An aspartate near the start of the target chain stands out in this site, an acidic side chain beside a nonpolar patch and a helix rich in lysine and arginine. The target is a bacterial four helix bundle protein, and the binder is a 68-residue minibinder.

Target sequence: MGIECFEQLDVWQESHQLVLLVYRDTGALPMDEKLGLVSQMRRSAVSVPANIAEGFKRRGTADKIRFYNIAQASLEELRYYFILCRDLEYGIAYDSSVEKAERVGKMLNALIKSIERSL

Starting design: DKLNISKLSADMQIFLKLAADAKRAGDMEKVREVEEDIGEAYGIDLSNPANLARLKDMIRQFGEQIYQ

Every structure and outcome here comes from computation, and none is measured.

In the starting model, binder S9, D11 and Y42 gather around that aspartate, target D10. The binder's first helix lays I14 and F15 against target L111, while its second offers E33, D37 and E40 to target K113 and R117. Each candidate makes swaps in the working design, the best binder so far.

## Candidate 1

With D to V at position 11 and E to D at position 33, the binder ranks far lower and has no reliable placement. Binder D11, in the first helix, hydrogen-bonds to the backbone of target D10 and V11, which a valine side chain cannot do. Shortening binder E33 may also strain its salt bridge to target R117.

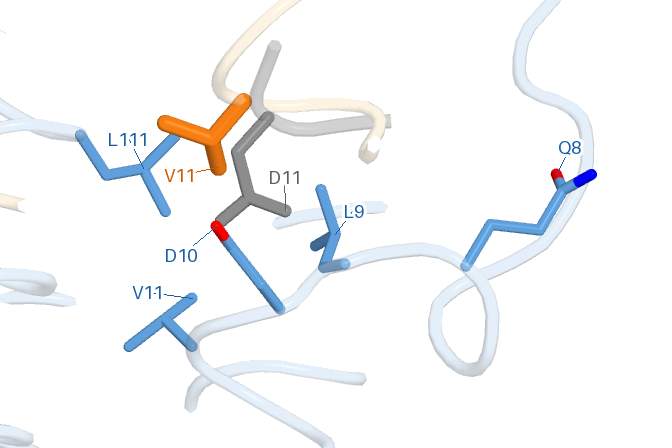
D to V at position 11 near target D10 and V11, with the old side chain gray, the new one orange and target residues blue. Here and below, any dashes link polar atoms that lie close in one sampled model; a bond that most other predictions lack is treated as absent in the text.

## Candidate 2

Swapping I to M at position 14 leaves the ranking about level. Both side chains rest against target L111, suggesting that either can supply this nonpolar contact. The working design keeps isoleucine.

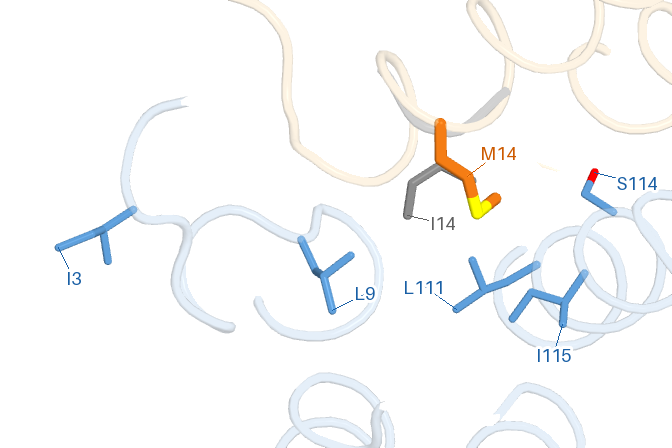
I to M at position 14, near target L9, L111 and I115.

## Candidate 3

S to V at position 6 and S to Y at position 9 come out far behind in the prediction, with no dependable pose. In the working design's loop, S6 only grazes target M1, while S9 hydrogen-bonds to target D10. Tyrosine may be too bulky there, though neither swap is tested alone.

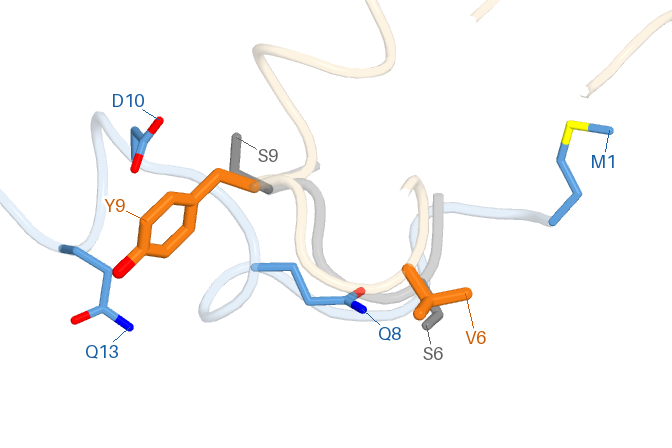
S to Y at position 9 and S to V at position 6, near target M1, Q8 and D10.

## Candidate 4

This candidate combines D to S at position 11, F to H at position 15 and Y to N at position 42, and ranks far lower. Its placement is uncertain. The swaps alter the binder's link to the target backbone and the rings covering target L111 and M107, so any of them could be responsible.

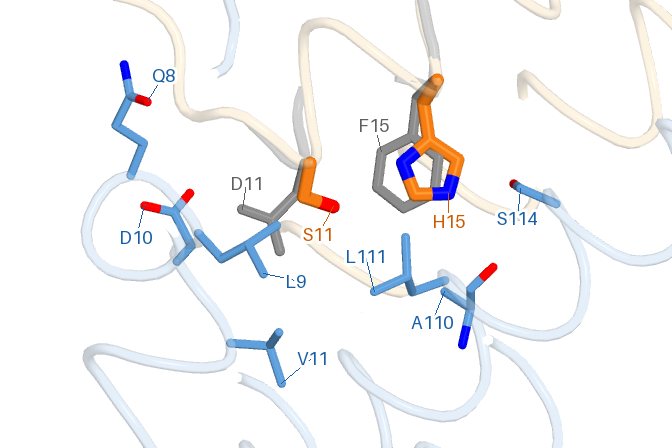
D to S at position 11 and F to H at position 15, laid onto the earlier pose near target D10 and L111.

## Candidate 5

F to W at position 15, paired with E to T at position 40, ranks lower. Tryptophan adds a hydrogen bond to target S114, but threonine gives up the glutamate's hydrogen bond to target N109 and salt bridge to K113. Binder I14, L18 and D37 also lose packing, perhaps because the larger ring shifts the helices.

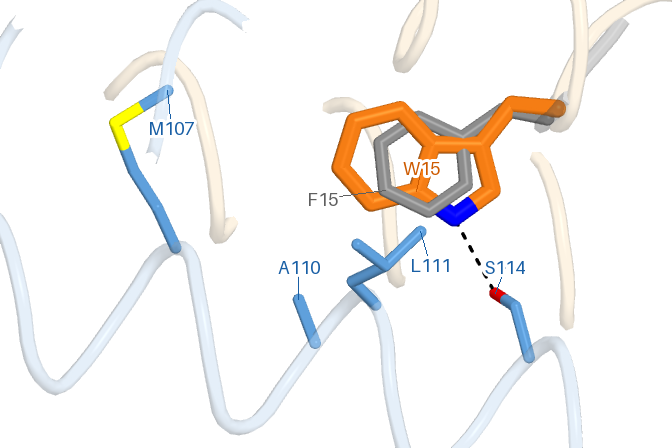
F to W at position 15, near target A110, L111 and S114.

## Candidate 6

K to E at position 2, F to Y at position 15 and M to E at position 28 come out ahead and enter the working design. Tyrosine preserves the packing against target A110, L111 and S114 and adds a hydrogen bond to the L111 backbone. That is a plausible cause, since binder positions 2 and 28 make no lasting target contact, but their added negative charge could contribute.

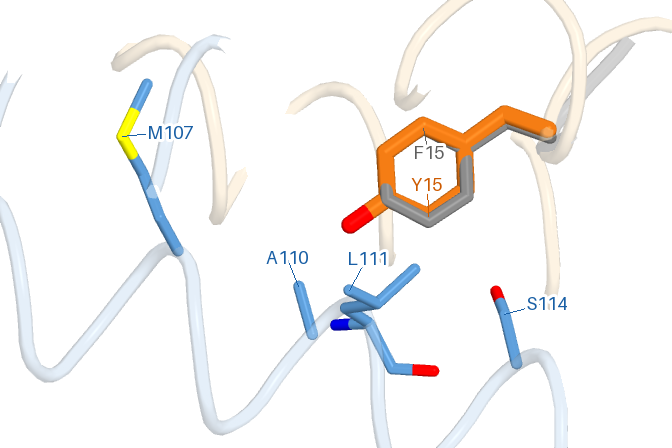
F to Y at position 15, near target A110, L111 and S114.

## Candidate 7

A to L at position 10 ranks higher and is carried forward. This first-helix residue keeps its backbone hydrogen bond with target Q8 and its packing against Q8 and L9, and now reaches target E4 and F56 in place of I3. The larger nonpolar side chain probably fills space that alanine leaves open.

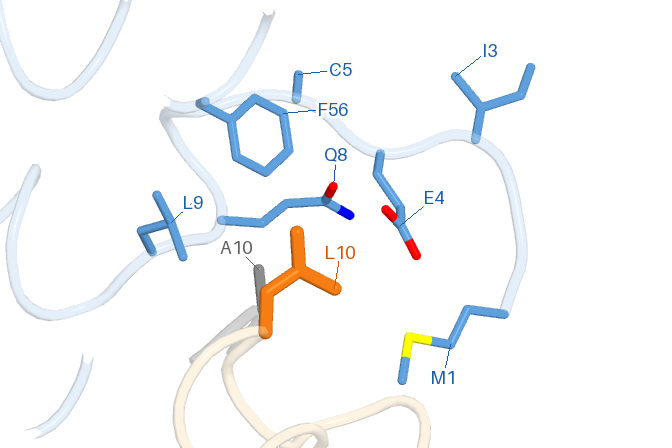
A to L at position 10, near target E4, Q8, L9 and F56.

## Candidate 8

The prediction puts S to D at position 9 with A to S at position 41 far behind, without a trustworthy pose. An aspartate replacing binder S9 could repel target D10. Serine also brings a polar group to where binder A41, in the second helix, meets nonpolar target M107.

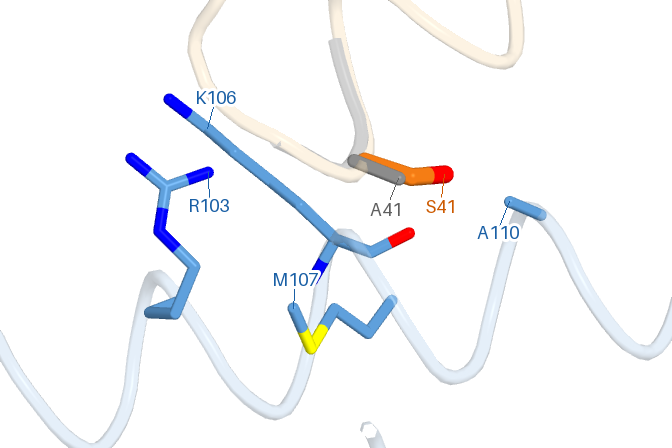
A to S at position 41, laid onto the earlier pose near target K106 and M107.

## Candidate 9

Together, D to E at position 11, E to K at position 40 and A to L at position 41 rank far lower. No reliable complex emerges. Glutamate may be too long for the bonds to the target backbone, lysine may repel target K106, which binder E40 now touches, and leucine may crowd target M107.

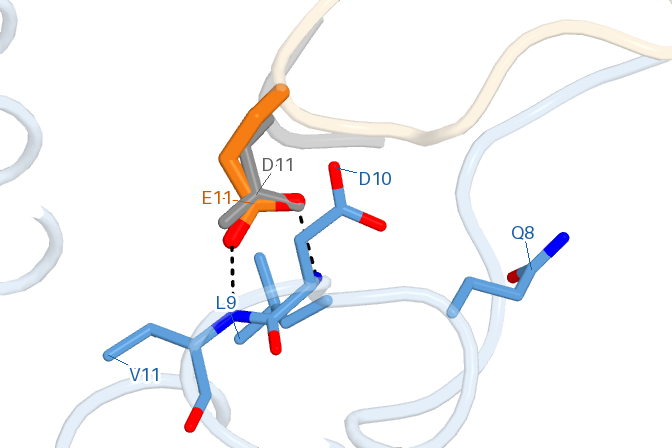
D to E at position 11, near target L9, D10 and V11.

## Candidate 10

D to H at position 11, D to W at position 37 and Y to W at position 42 leave the candidate far behind, its pose unresolved. The original residues hydrogen-bond around target D10 or pair with target K113 and R117. Larger rings probably cannot reproduce these polar contacts.

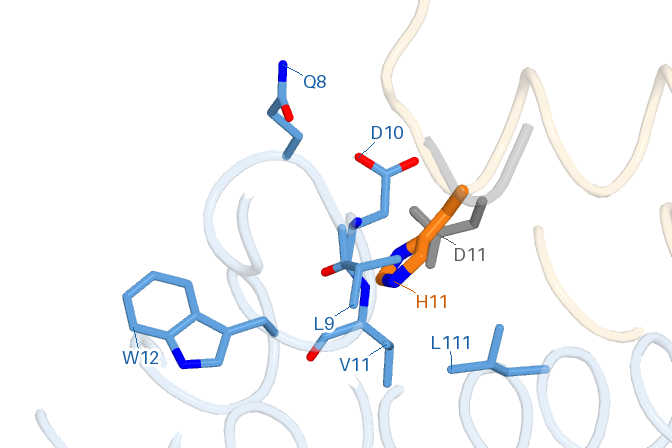
D to H at position 11, laid onto the earlier pose near target D10 and V11.

## Candidate 11

With S to G at position 9 and L to Q at position 18, the candidate ranks higher and becomes the working design. Where leucine only packs, glutamine hydrogen-bonds to target R117 and the S114 backbone, which seems to suit this polar edge. Target R117 also trades contacts with binder K30 and packing with E33 for packing with V34. Glycine loses the hydrogen bond to target D10 but may relax the loop, so the credit cannot be divided.

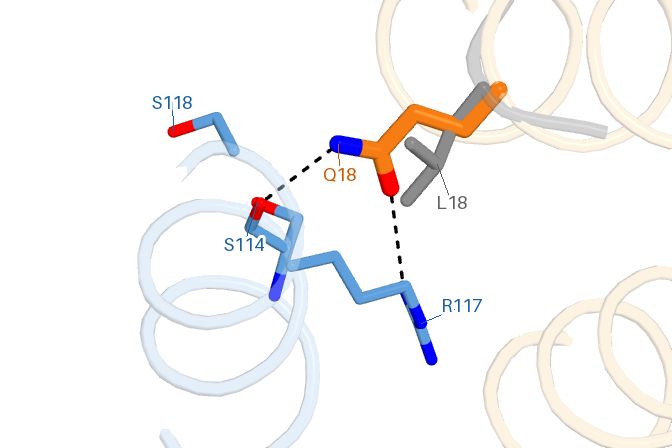
L to Q at position 18, near target S114, R117 and S118.

## Candidate 12

D to M at position 11, Q to H at position 18 and E to Y at position 40 rank far lower, with no credible placement. Methionine's side chain cannot replace the aspartate's bonds to the target backbone, and tyrosine cannot keep the salt bridge binder E40 now makes with target K106. Histidine may also fit poorly beside target R117.

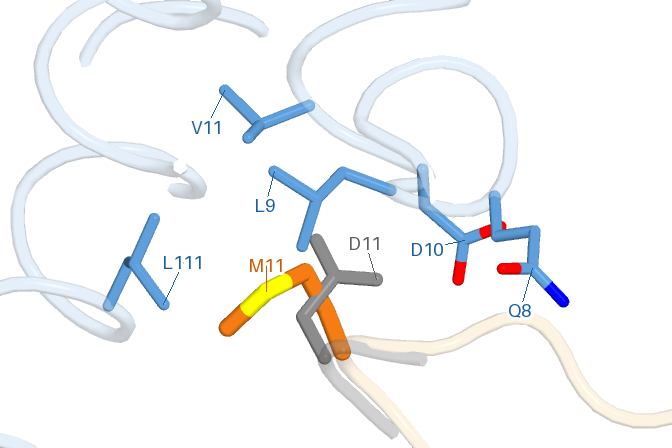
D to M at position 11, laid onto the earlier pose near target D10 and V11.

## Candidate 13

Q to L at position 18 and E to Y at position 40 come out behind. The new side chains still touch target S114 and K106, respectively, but the glutamine's hydrogen bonds and the glutamate's salt bridge are gone. Packing alone appears to be a poor substitute.

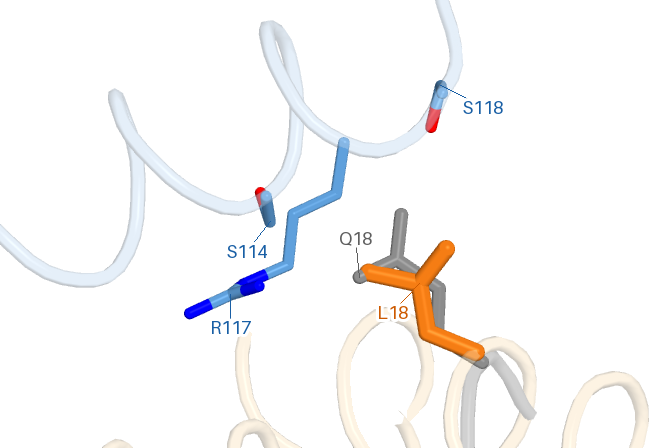
Q to L at position 18, near target S114 and R117.

## Candidate 14

Q to E at position 18 makes little difference to the ranking, and glutamine stays. Glutamate hydrogen-bonds to target S114 and forms a salt bridge with R117, while binder V34 loses contact with that arginine. The gain and loss may offset each other.

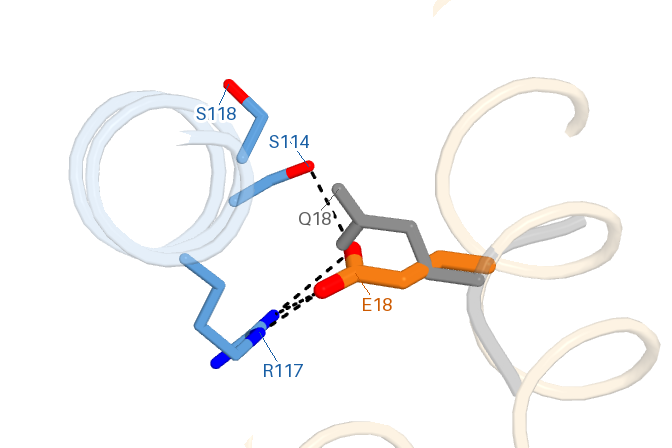
Q to E at position 18, near target S114 and R117.

## Candidate 15

D to H at position 37 falls far behind in the prediction, and the binder cannot be placed with confidence. Binder D37 forms salt bridges from the second helix to target K113 and R117. This lone swap shows that the position matters, probably because a bulkier, mostly neutral ring cannot pair with those positive charges.

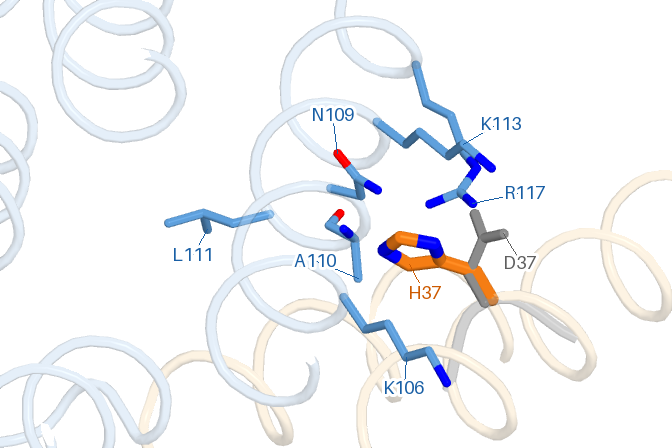
D to H at position 37, laid onto the earlier pose near target K113 and R117.

## Candidate 16

The set of L to H at position 10, D to M at position 11 and Q to S at position 18 ranks far lower and yields no dependable pose. Histidine brings polarity toward target F56, methionine removes the carboxylate that holds the target backbone, and serine may fall short of target R117. Their separate effects are unknown.

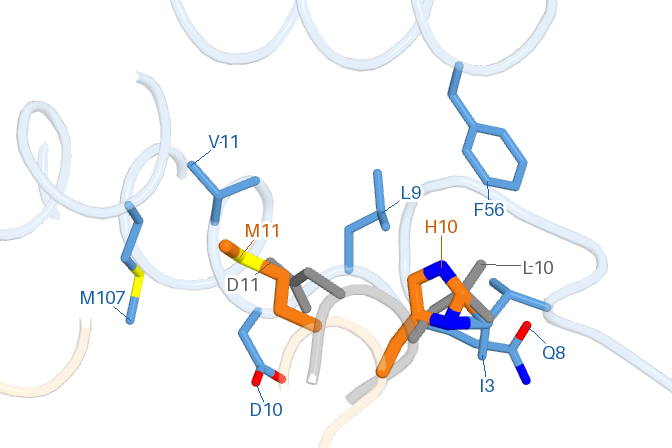
D to M at position 11 and L to H at position 10, near target L9, D10 and F56.

## Candidate 17

G to S at position 9, G to E at position 43 and N to D at position 48, all in loops, rank lower. Serine regains its hydrogen bond to target D10, glutamate forms salt bridges with target R103 and K106, and position 48 has no stable target contact. The contacts do not explain the result; the loops may prefer glycine's flexibility.

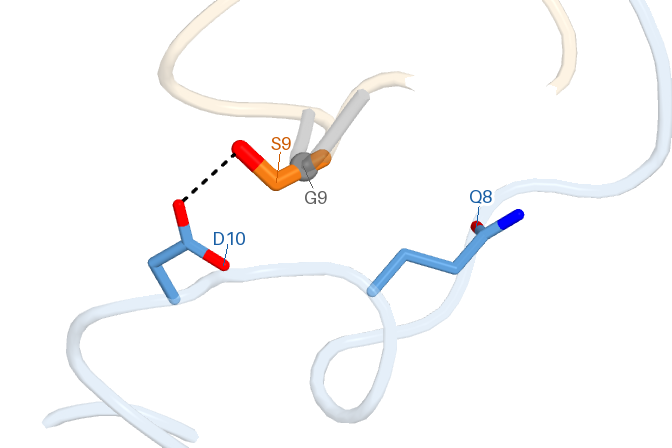
G to S at position 9, near target Q8 and D10.

## Candidate 18

M to S at position 12, D to R at position 37 and A to R at position 41 come out far behind, with the placement in doubt. Binder M12 only brushes target D10, so the arginines are likelier causes. One reverses the charge facing target K113 and R117, and the other may crowd target M107.

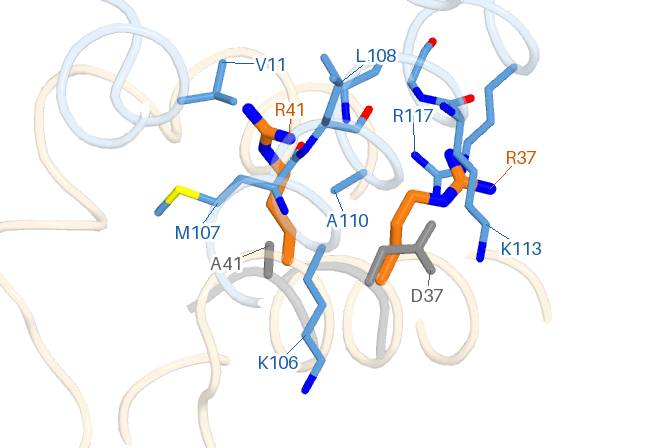
A to R at position 41 and D to R at position 37, laid onto the earlier pose near target M107, K113 and R117.

## Final design and what the target favors

Candidate 11 is the best overall, ranking far higher than the start with a confidently predicted interface. Its new residues are E2, G9, L10, Y15, Q18 and E28.

Final sequence: DELNISKLGLDMQIYLKQAADAKRAGDEEKVREVEEDIGEAYGIDLSNPANLARLKDMIRQFGEQIYQ

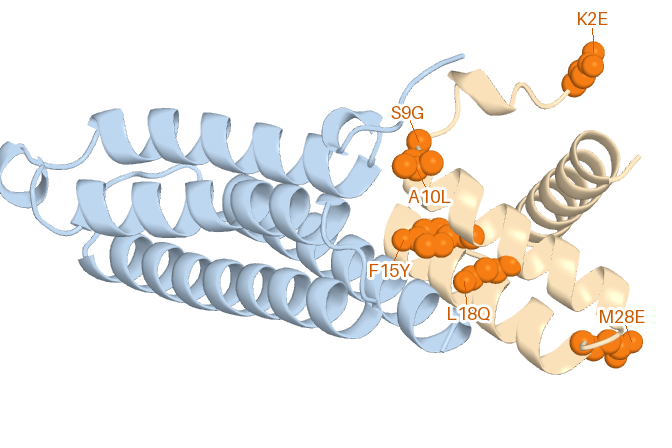
The final complex, with the target pale blue, the binder pale orange and side chains that differ from the start as orange spheres.

On the binder's first helix, the predictions favor leucine at position 10 against target L9 and F56, and aspartate at position 11 bonded to the backbone of target D10 and V11. Despite the nearby like charge, every candidate replacing binder D11 ranks far lower, though always alongside other swaps. Tyrosine at position 15 and glutamine or glutamate at position 18 combine packing with hydrogen bonds along target L111 to R117, although their advantage over the starting residues is inferred from combined swaps.

On the second helix, the clearest preference is for aspartate at position 37, facing target K113 and R117. Binder V34 rests on target R117, E40 pairs with target K106, and small A41 and aromatic Y42 cover target M107, with the tyrosine also bonding to target D10. The predictions favor keeping these acids and avoiding positive charge opposite the target's basic helix. More tentatively, they discourage bulk at positions 9 and 41 and trading loop glycines for extra contacts.